Designing a minibinder for the aspartate carbamoyltransferase regulatory chain

The target was the regulatory chain of aspartate carbamoyltransferase.

Target sequence: MRELKVSAIREGTVIDHIPAENAFKVVDILDLEGHDNIVSLVTNLPSKKLGKKGIVKVGGKSLTEAEVNKISIVAPNATINIIKDYKVKKKETVKIPEEFNTVVKCSNPKCITNAEKVKTRFTVESKEPLKVRCHYCERTMKSPNIELL

Starting binder sequence: QEEEEEEKKKKRKKIFRAFKSFVRELVKKLAKNPDPTMVIFDLNPGNLYEALKFAIELLKRLLKKPGISSKLRKLLKRFIKKLSELADEVKQ

A model of the two together, with the target as the first chain:
Amino acid sequence: MRELKVSAIREGTVIDHIPAENAFKVVDILDLEGHDNIVSLVTNLPSKKLGKKGIVKVGGKSLTEAEVNKISIVAPNATINIIKDYKVKKKETVKIPEEFNTVVKCSNPKCITNAEKVKTRFTVESKEPLKVRCHYCERTMKSPNIELL
Amino acid sequence: QEEEEEEKKKKRKKIFRAFKSFVRELVKKLAKNPDPTMVIFDLNPGNLYEALKFAIELLKRLLKKPGISSKLRKLLKRFIKKLSELADEVKQ
């Protein structure tokens, strides 16, 4: 009998199917410092598809498009569950977009996006393995070595 | 007065960042552990003291599990000590 209790949330977001090694990266993406939100991180769960997975539960928060795009990089098979009235109102699997705007940091320190206040823009060259190309300096970057902003 | 409350908020934010840093490192190590153990962290910044106490108790329970590697055991003991210091600091 499990004694583990994860507090139910009346409304907010549950992010499931996160690779266990990346579970905390999702917490960082949500930038919850300074907010009085319920945040539960469950990790090291057995998963047939992932081996081990994590789940992040955040009360009182909807995800932005930028947050979802960042999550797609670290957890490409994640599902996002929107909770209202203690029920899943909507369930979506993240999708890697054709382009990442303002979410990826270029690894080239000489890129104009690192030298000045130019917003980053990356095209996706491959989804498996995830490979992206900087619009400005054409530096390519591959998972797991894609740094988020 | 208002300056004291602002300093308390700054202190709590600093402690929360330290707490997150420890959880981040622990999550990485647990993900690589060959004997998976499901763990739950409370990361609510609005209830920081209780979140720290919950984490400390979780780590103490993990220490009691058989088959814990020597490396993970050392890490858990170090984290319990540091989290306890943070909890004492928050309570002040």

All structures and binding outcomes described here were predicted by computer, and none was measured experimentally.

1. The substitution Arg24Lys, in the binder's first helix, lowered predicted affinity relative to the starting design. Like arginine, lysine lay against target Phe24 and formed a salt bridge with target Asp28, although binder Ala31 lost contact with target Ala20. Positive charge alone was apparently insufficient, and arginine's flat guanidinium group may have fitted better.

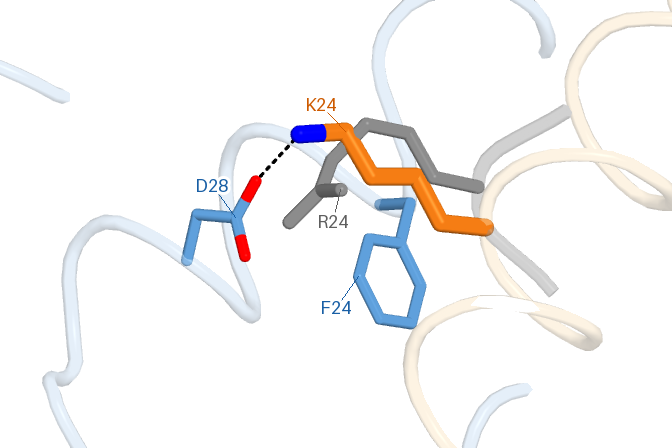
Arg24Lys beside target Phe24 and Asp28, with the old side chain gray, the new one orange and target residues blue. Dashes in these pictures mark polar contacts in a single prediction; only those that persist from model to model count as bonds in the text.

2. Arg24Asn with Met38Gln was computed to be unfavorable. Short, neutral asparagine still touched target Phe24 but gave up the salt bridge to Asp28. In the loop preceding the binder's first strand, polar glutamine kept methionine's contacts with target Val42 and Leu45 but missed Leu4. Either loss could have mattered, and the starting design remained the current lead.

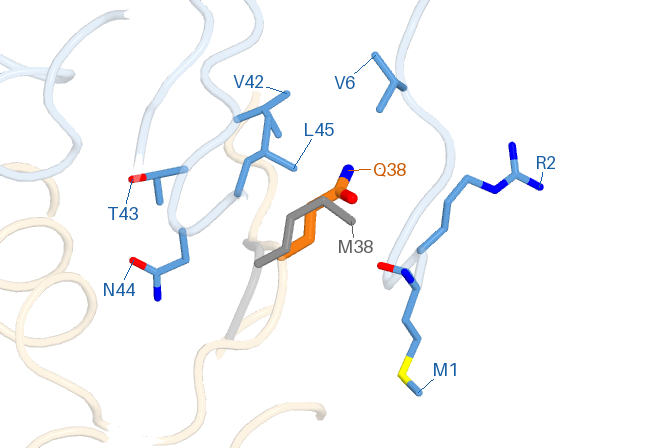
Met38Gln near target Val42, Asn44 and Leu45.

3. Combining Lys20Leu with Arg24Lys left predicted affinity essentially unchanged, and neither was kept. Both helix positions still touched target Phe24, but the salt bridge to target Asp28 was absent. Since Arg24Lys alone had been unfavorable, leucine may have compensated by giving the aromatic ring a more hydrophobic partner.

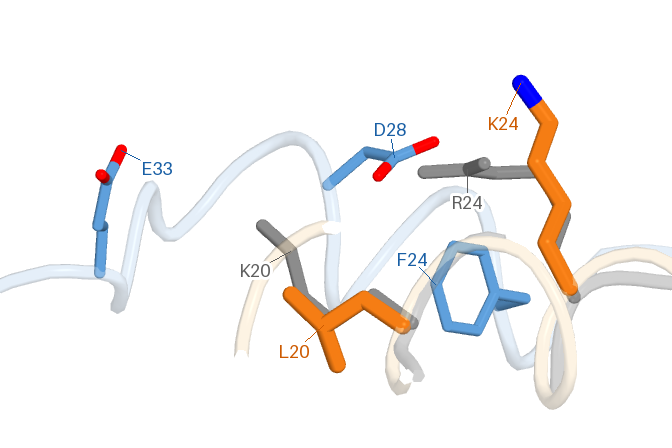
Arg24Lys and Lys20Leu with target Phe24, Asp28 and Glu33.

4. Lys20Leu with Asn33Ser increased predicted affinity, and this design became the current lead. Leucine took over lysine's contact with target Phe24, while serine, in the loop after the helix, preserved a backbone hydrogen bond to target Lys52. A better hydrophobic match at position 20 would agree with design 3, but serine's share could not be separated.

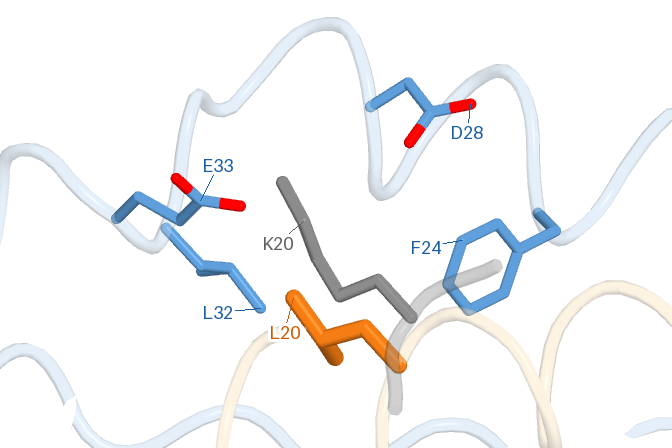
Lys20Leu with target Phe24, Asp28, Leu32 and Glu33.

5. Leu43Ala with Asn44Asp, just beyond the binder's strand, underperformed the current lead in silico. Alanine kept the backbone pairing with target Val39 but lost leucine's side-chain contacts with target Val27 and Val39. Aspartate settled against target Ile38, where asparagine had only grazed. The binder shifted, and its Leu20 left target Phe24, perhaps because a hydrophobic anchor had been removed.

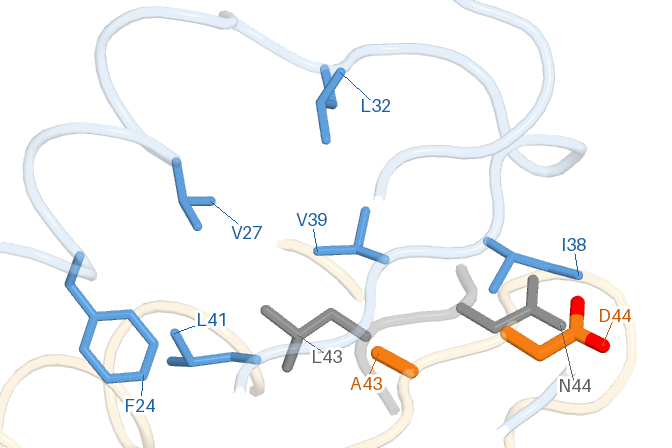
Leu43Ala and Asn44Asp near target Val27, Ile38 and Val39.

6. Predicted affinity was also lower with Leu43Phe alone. Phenylalanine maintained the backbone pairing and side-chain contact with target Val39 but no longer touched target Val27. New hydrogen bonds from binder Asp42 and Asn44 did not rescue the design, suggesting that leucine's branched shape suited this site better than a rigid ring.

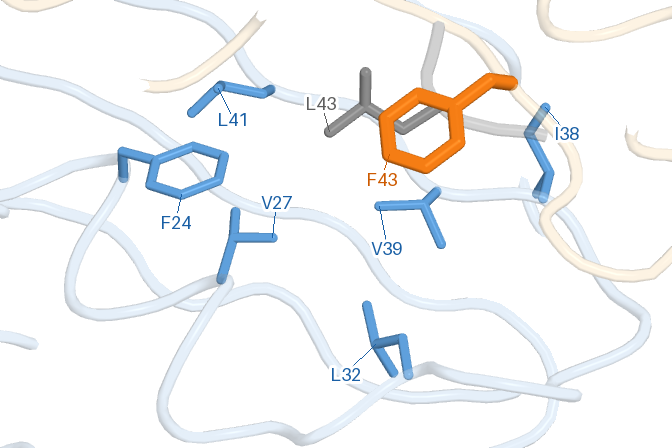
Leu43Phe among target Val27, Val39 and Leu41.

7. Ile40Val, in the binder's strand, was computed to be favorable and was carried forward. In the current lead, isoleucine had touched target Val6 and Val42. Valine retained these and added target Leu4, which binder Met38 also regained. Removing a methylene group probably let the strand sit more snugly while preserving the β-branching that strands favor.

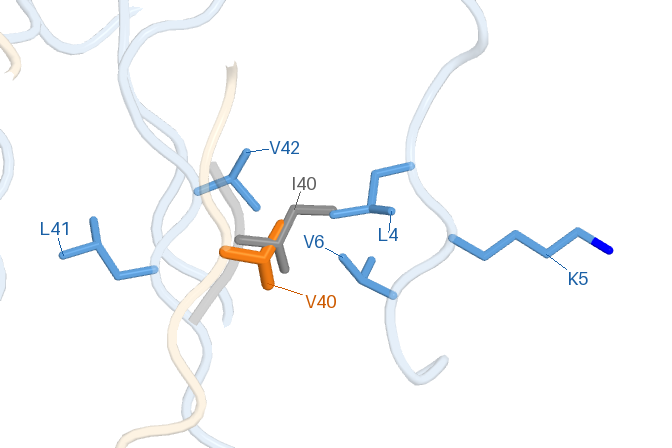
Ile40Val against target Leu4, Val6 and Val42.

8. With Val23Asn and Asn44Ser, predicted affinity decreased, so the current lead stood. Position 23 still met target Phe24, but now with a polar amide. At position 44, a hydrogen bond to the backbone of target Asn37 gave way to bonds with the backbone of target Val39. Placing asparagine in a helix and against an aromatic ring was a plausible, though unisolated, cost.

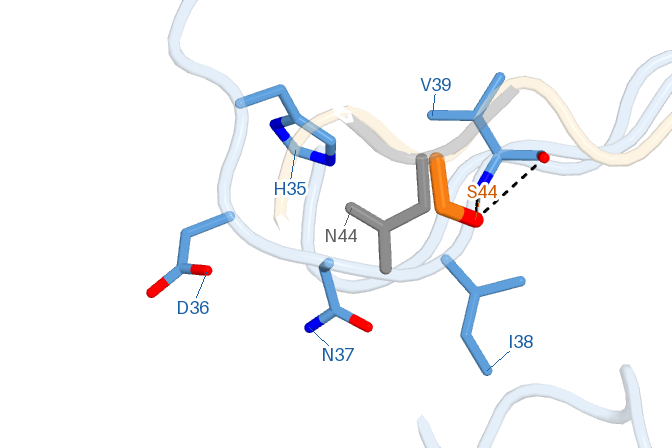
Asn44Ser beside target Asn37, Ile38 and Val39.

9. Arg24Tyr with Met38Leu sharply decreased predicted affinity. Tyrosine touched target Val27 and hydrogen-bonded to Asp28, but lacked arginine's salt bridge and its contact with target Phe24. Leucine kept target Leu45 while losing Leu4 and Val42. The binder moved and the salt bridge from its Arg17 to target Glu33 broke, so the disturbance extended beyond the substituted sites.

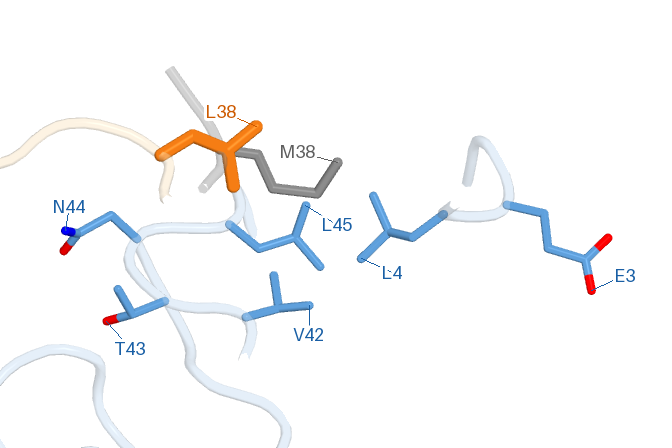
Met38Leu near target Leu4, Val42 and Leu45.

10. Leu43Phe, now in the Val40 background, gave much lower predicted affinity. Leucine had nestled among target Val27, Val39 and Leu41, whereas phenylalanine retained only Val39. Backbone hydrogen bonds from binder Leu30 and Asp35 to target Lys52 also disappeared. The larger ring seemingly fitted poorly and disturbed distant parts of the interface.

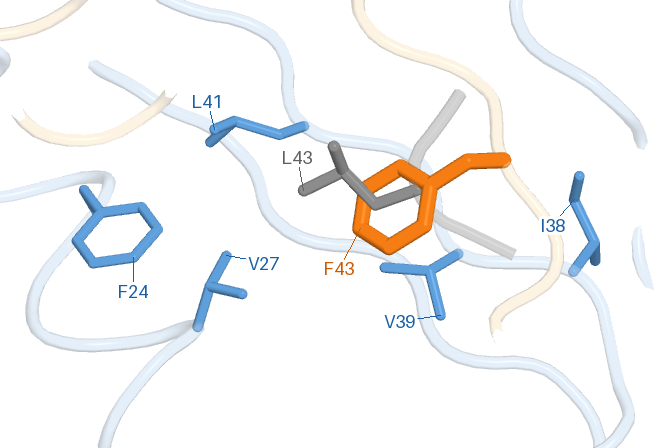
Leu43Phe with target Phe24, Val27, Val39 and Leu41.

11. Asp42Val, in the binder's strand, made no appreciable difference to predicted affinity and was not retained. Aspartate had merely brushed target Val39, and valine made similarly faint contact with target Ile38, Val39 and Ser40. A hydrophobic group probably had little to gain at so exposed a position.

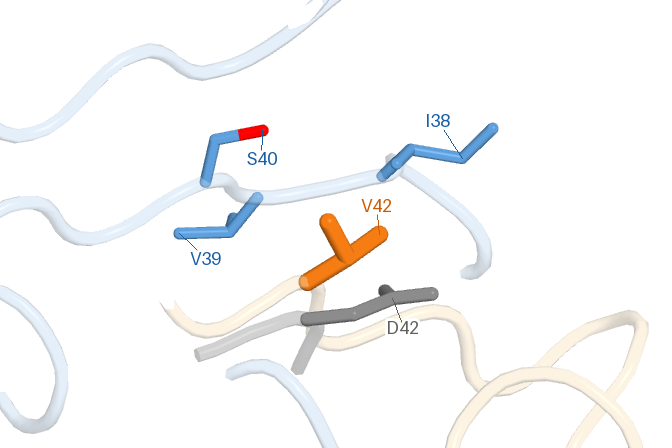
Asp42Val near target Ile38, Val39 and Ser40.

12. Met38Pro with Pro45Glu outperformed the current lead in silico and replaced it. Proline kept methionine's contacts with target Leu4 and Leu45, though not Val42, and may have stiffened the loop entering the strand. In the loop leaving it, glutamate traded proline's contacts with target Glu33 and His35 for a hydrogen bond to the backbone of target Gly34. Neither substitution was tested alone.

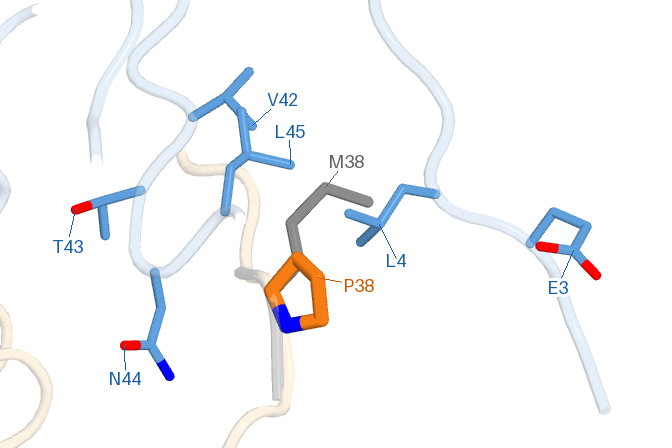
Met38Pro near target Leu4, Val42 and Leu45.

13. Predicted affinity was higher with Lys28Pro and Asn44Ser, and both joined the current lead. Lysine had made no stable target contact, and proline only skimmed target Glu21. Nearby, however, binder Lys32 gained a salt bridge to that glutamate and binder Ala31 a backbone hydrogen bond to target Lys52, perhaps because proline reshaped the helix end. Serine again exchanged bonding to target Asn37 for the backbone of Val39. Its presence in design 8 showed that this exchange did not guarantee a gain.

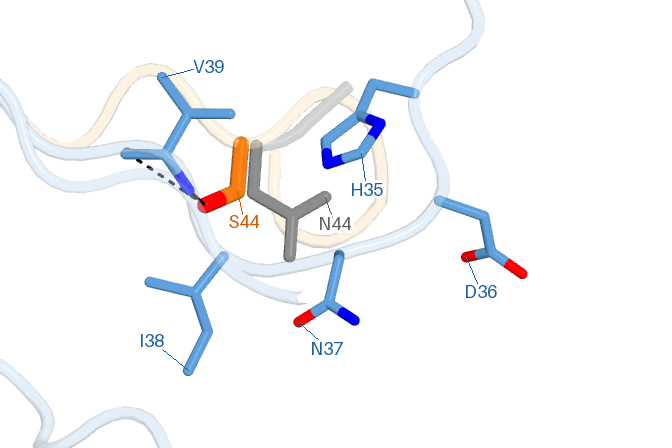
Asn44Ser with target Asn37, Ile38 and Val39.

14. Arg24Leu with Asp42Phe was computed to be strongly unfavorable. Leucine touched target Phe24, Val27 and Asp28 but could not form a salt bridge, while phenylalanine reached target Lys5, which aspartate had not. Binder Leu20 and Val23 both lost target Phe24. The result was consistent with a need for Arg24, although the bulky group at position 42 may have contributed.

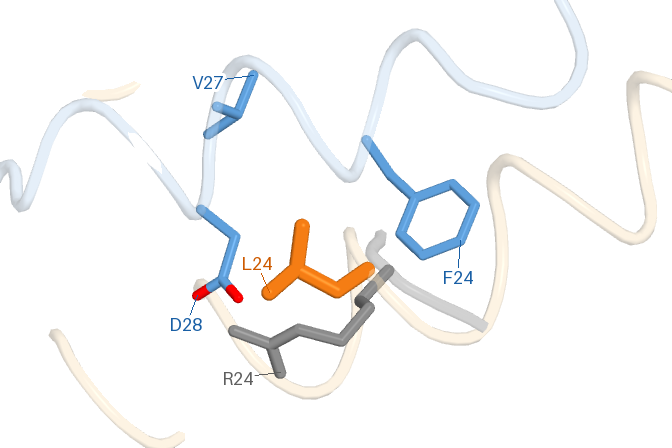
Arg24Leu against target Phe24, Val27 and Asp28.

15. Val39Phe with Phe41Thr lowered predicted affinity and was discarded. These strand positions kept their backbone pairing and side-chain contacts with target Thr43 and Leu41, respectively, so the local contacts did not explain the result. Elsewhere, binder Val40 lost target Leu4, and the salt bridge from binder Lys32 to target Glu21 disappeared.

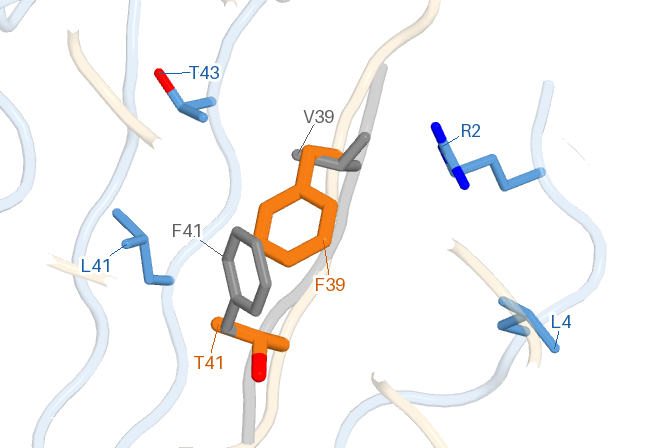
Val39Phe and Phe41Thr with target Leu4, Leu41 and Thr43.

16. The reversion Pro28Lys, together with Val39Lys, underperformed in silico. Lys28 again had no stable partner, and binder Leu30 and Ala31 lost their backbone hydrogen bonds to target Lys52. Lys39 preserved the strand pairing but not valine's side-chain contact with target Thr43. Both the helix end and the strand may therefore have fitted less well.

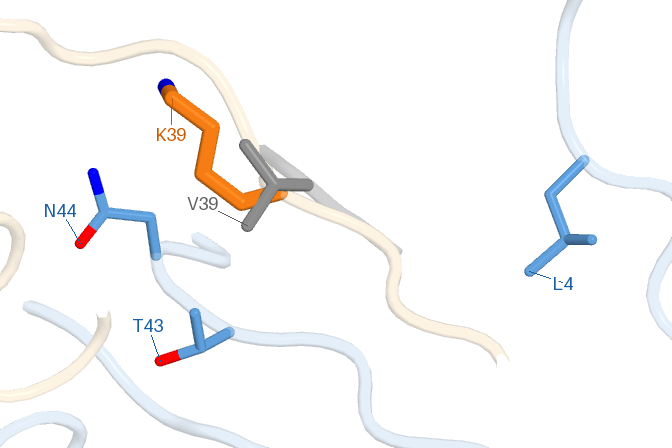
Val39Lys near target Leu4, Thr43 and Asn44.

17. Leu30Tyr with Val39Gln also decreased predicted affinity. Tyrosine only grazed target Asn44, and the backbone hydrogen bonds from binder positions 30, 31 and 33 to target Lys52 were lost, possibly because the ring displaced the helix end. Glutamine hydrogen-bonded with target Thr43 but lacked valine's packing against it.

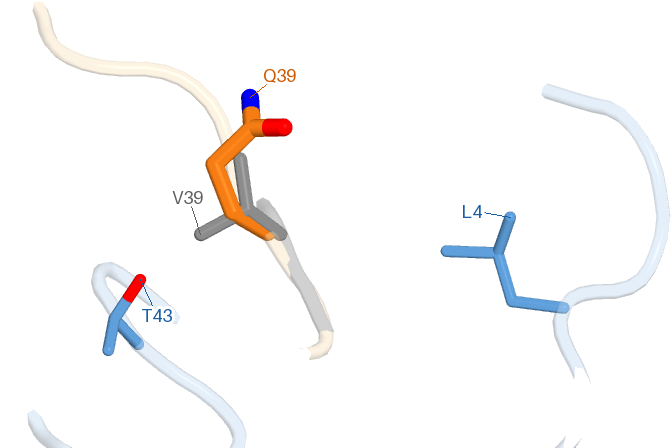
Val39Gln beside target Leu4 and Thr43.

Design 13 was the best overall, with much higher predicted affinity than the starting design and a confidently modelled interface. It carried Lys20Leu, Lys28Pro, Asn33Ser, Met38Pro, Ile40Val, Asn44Ser and Pro45Glu.

Final binder sequence: QEEEEEEKKKKRKKIFRAFLSFVRELVPKLAKSPDPTPVVFDLSEGNLYEALKFAIELLKRLLKKPGISSKLRKLLKRFIKKLSELADEVKQ

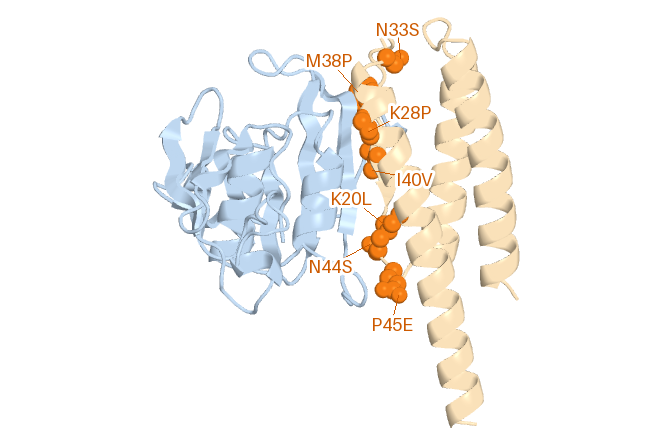
The final complex, with the target pale blue, the binder pale orange and side chains that differ from the start shown as orange spheres.

The predictions favored a binder that paired a strand with the target and laid a helix across target Phe24. On the helix, they favored aliphatic side chains at positions 20, 23 and 27 around that ring, and arginine at 24 to reach target Asp28. Binder Arg17 and Lys32 added salt bridges to target Glu33 and Glu21, while the backbone around positions 30 to 35 engaged target Lys52.

Along the strand and its flanking loops, the preferred side chains were mostly compact and hydrophobic: Pro38 and Val40 at the target's Leu4 patch, Val39 against target Thr43, and Leu43 among target Val27, Val39 and Leu41. Binder Phe41 rested on target Leu41, Ser44 and Glu45 bonded to the target backbone, and position 42 tolerated either aspartate or valine.

The clearest changes to avoid were replacing Arg24 and putting phenylalanine at position 43. Designs with alanine at 43, asparagine at 23, tyrosine at 30 or larger residues at 39 also had lower predicted affinity, although each of these came with a second substitution.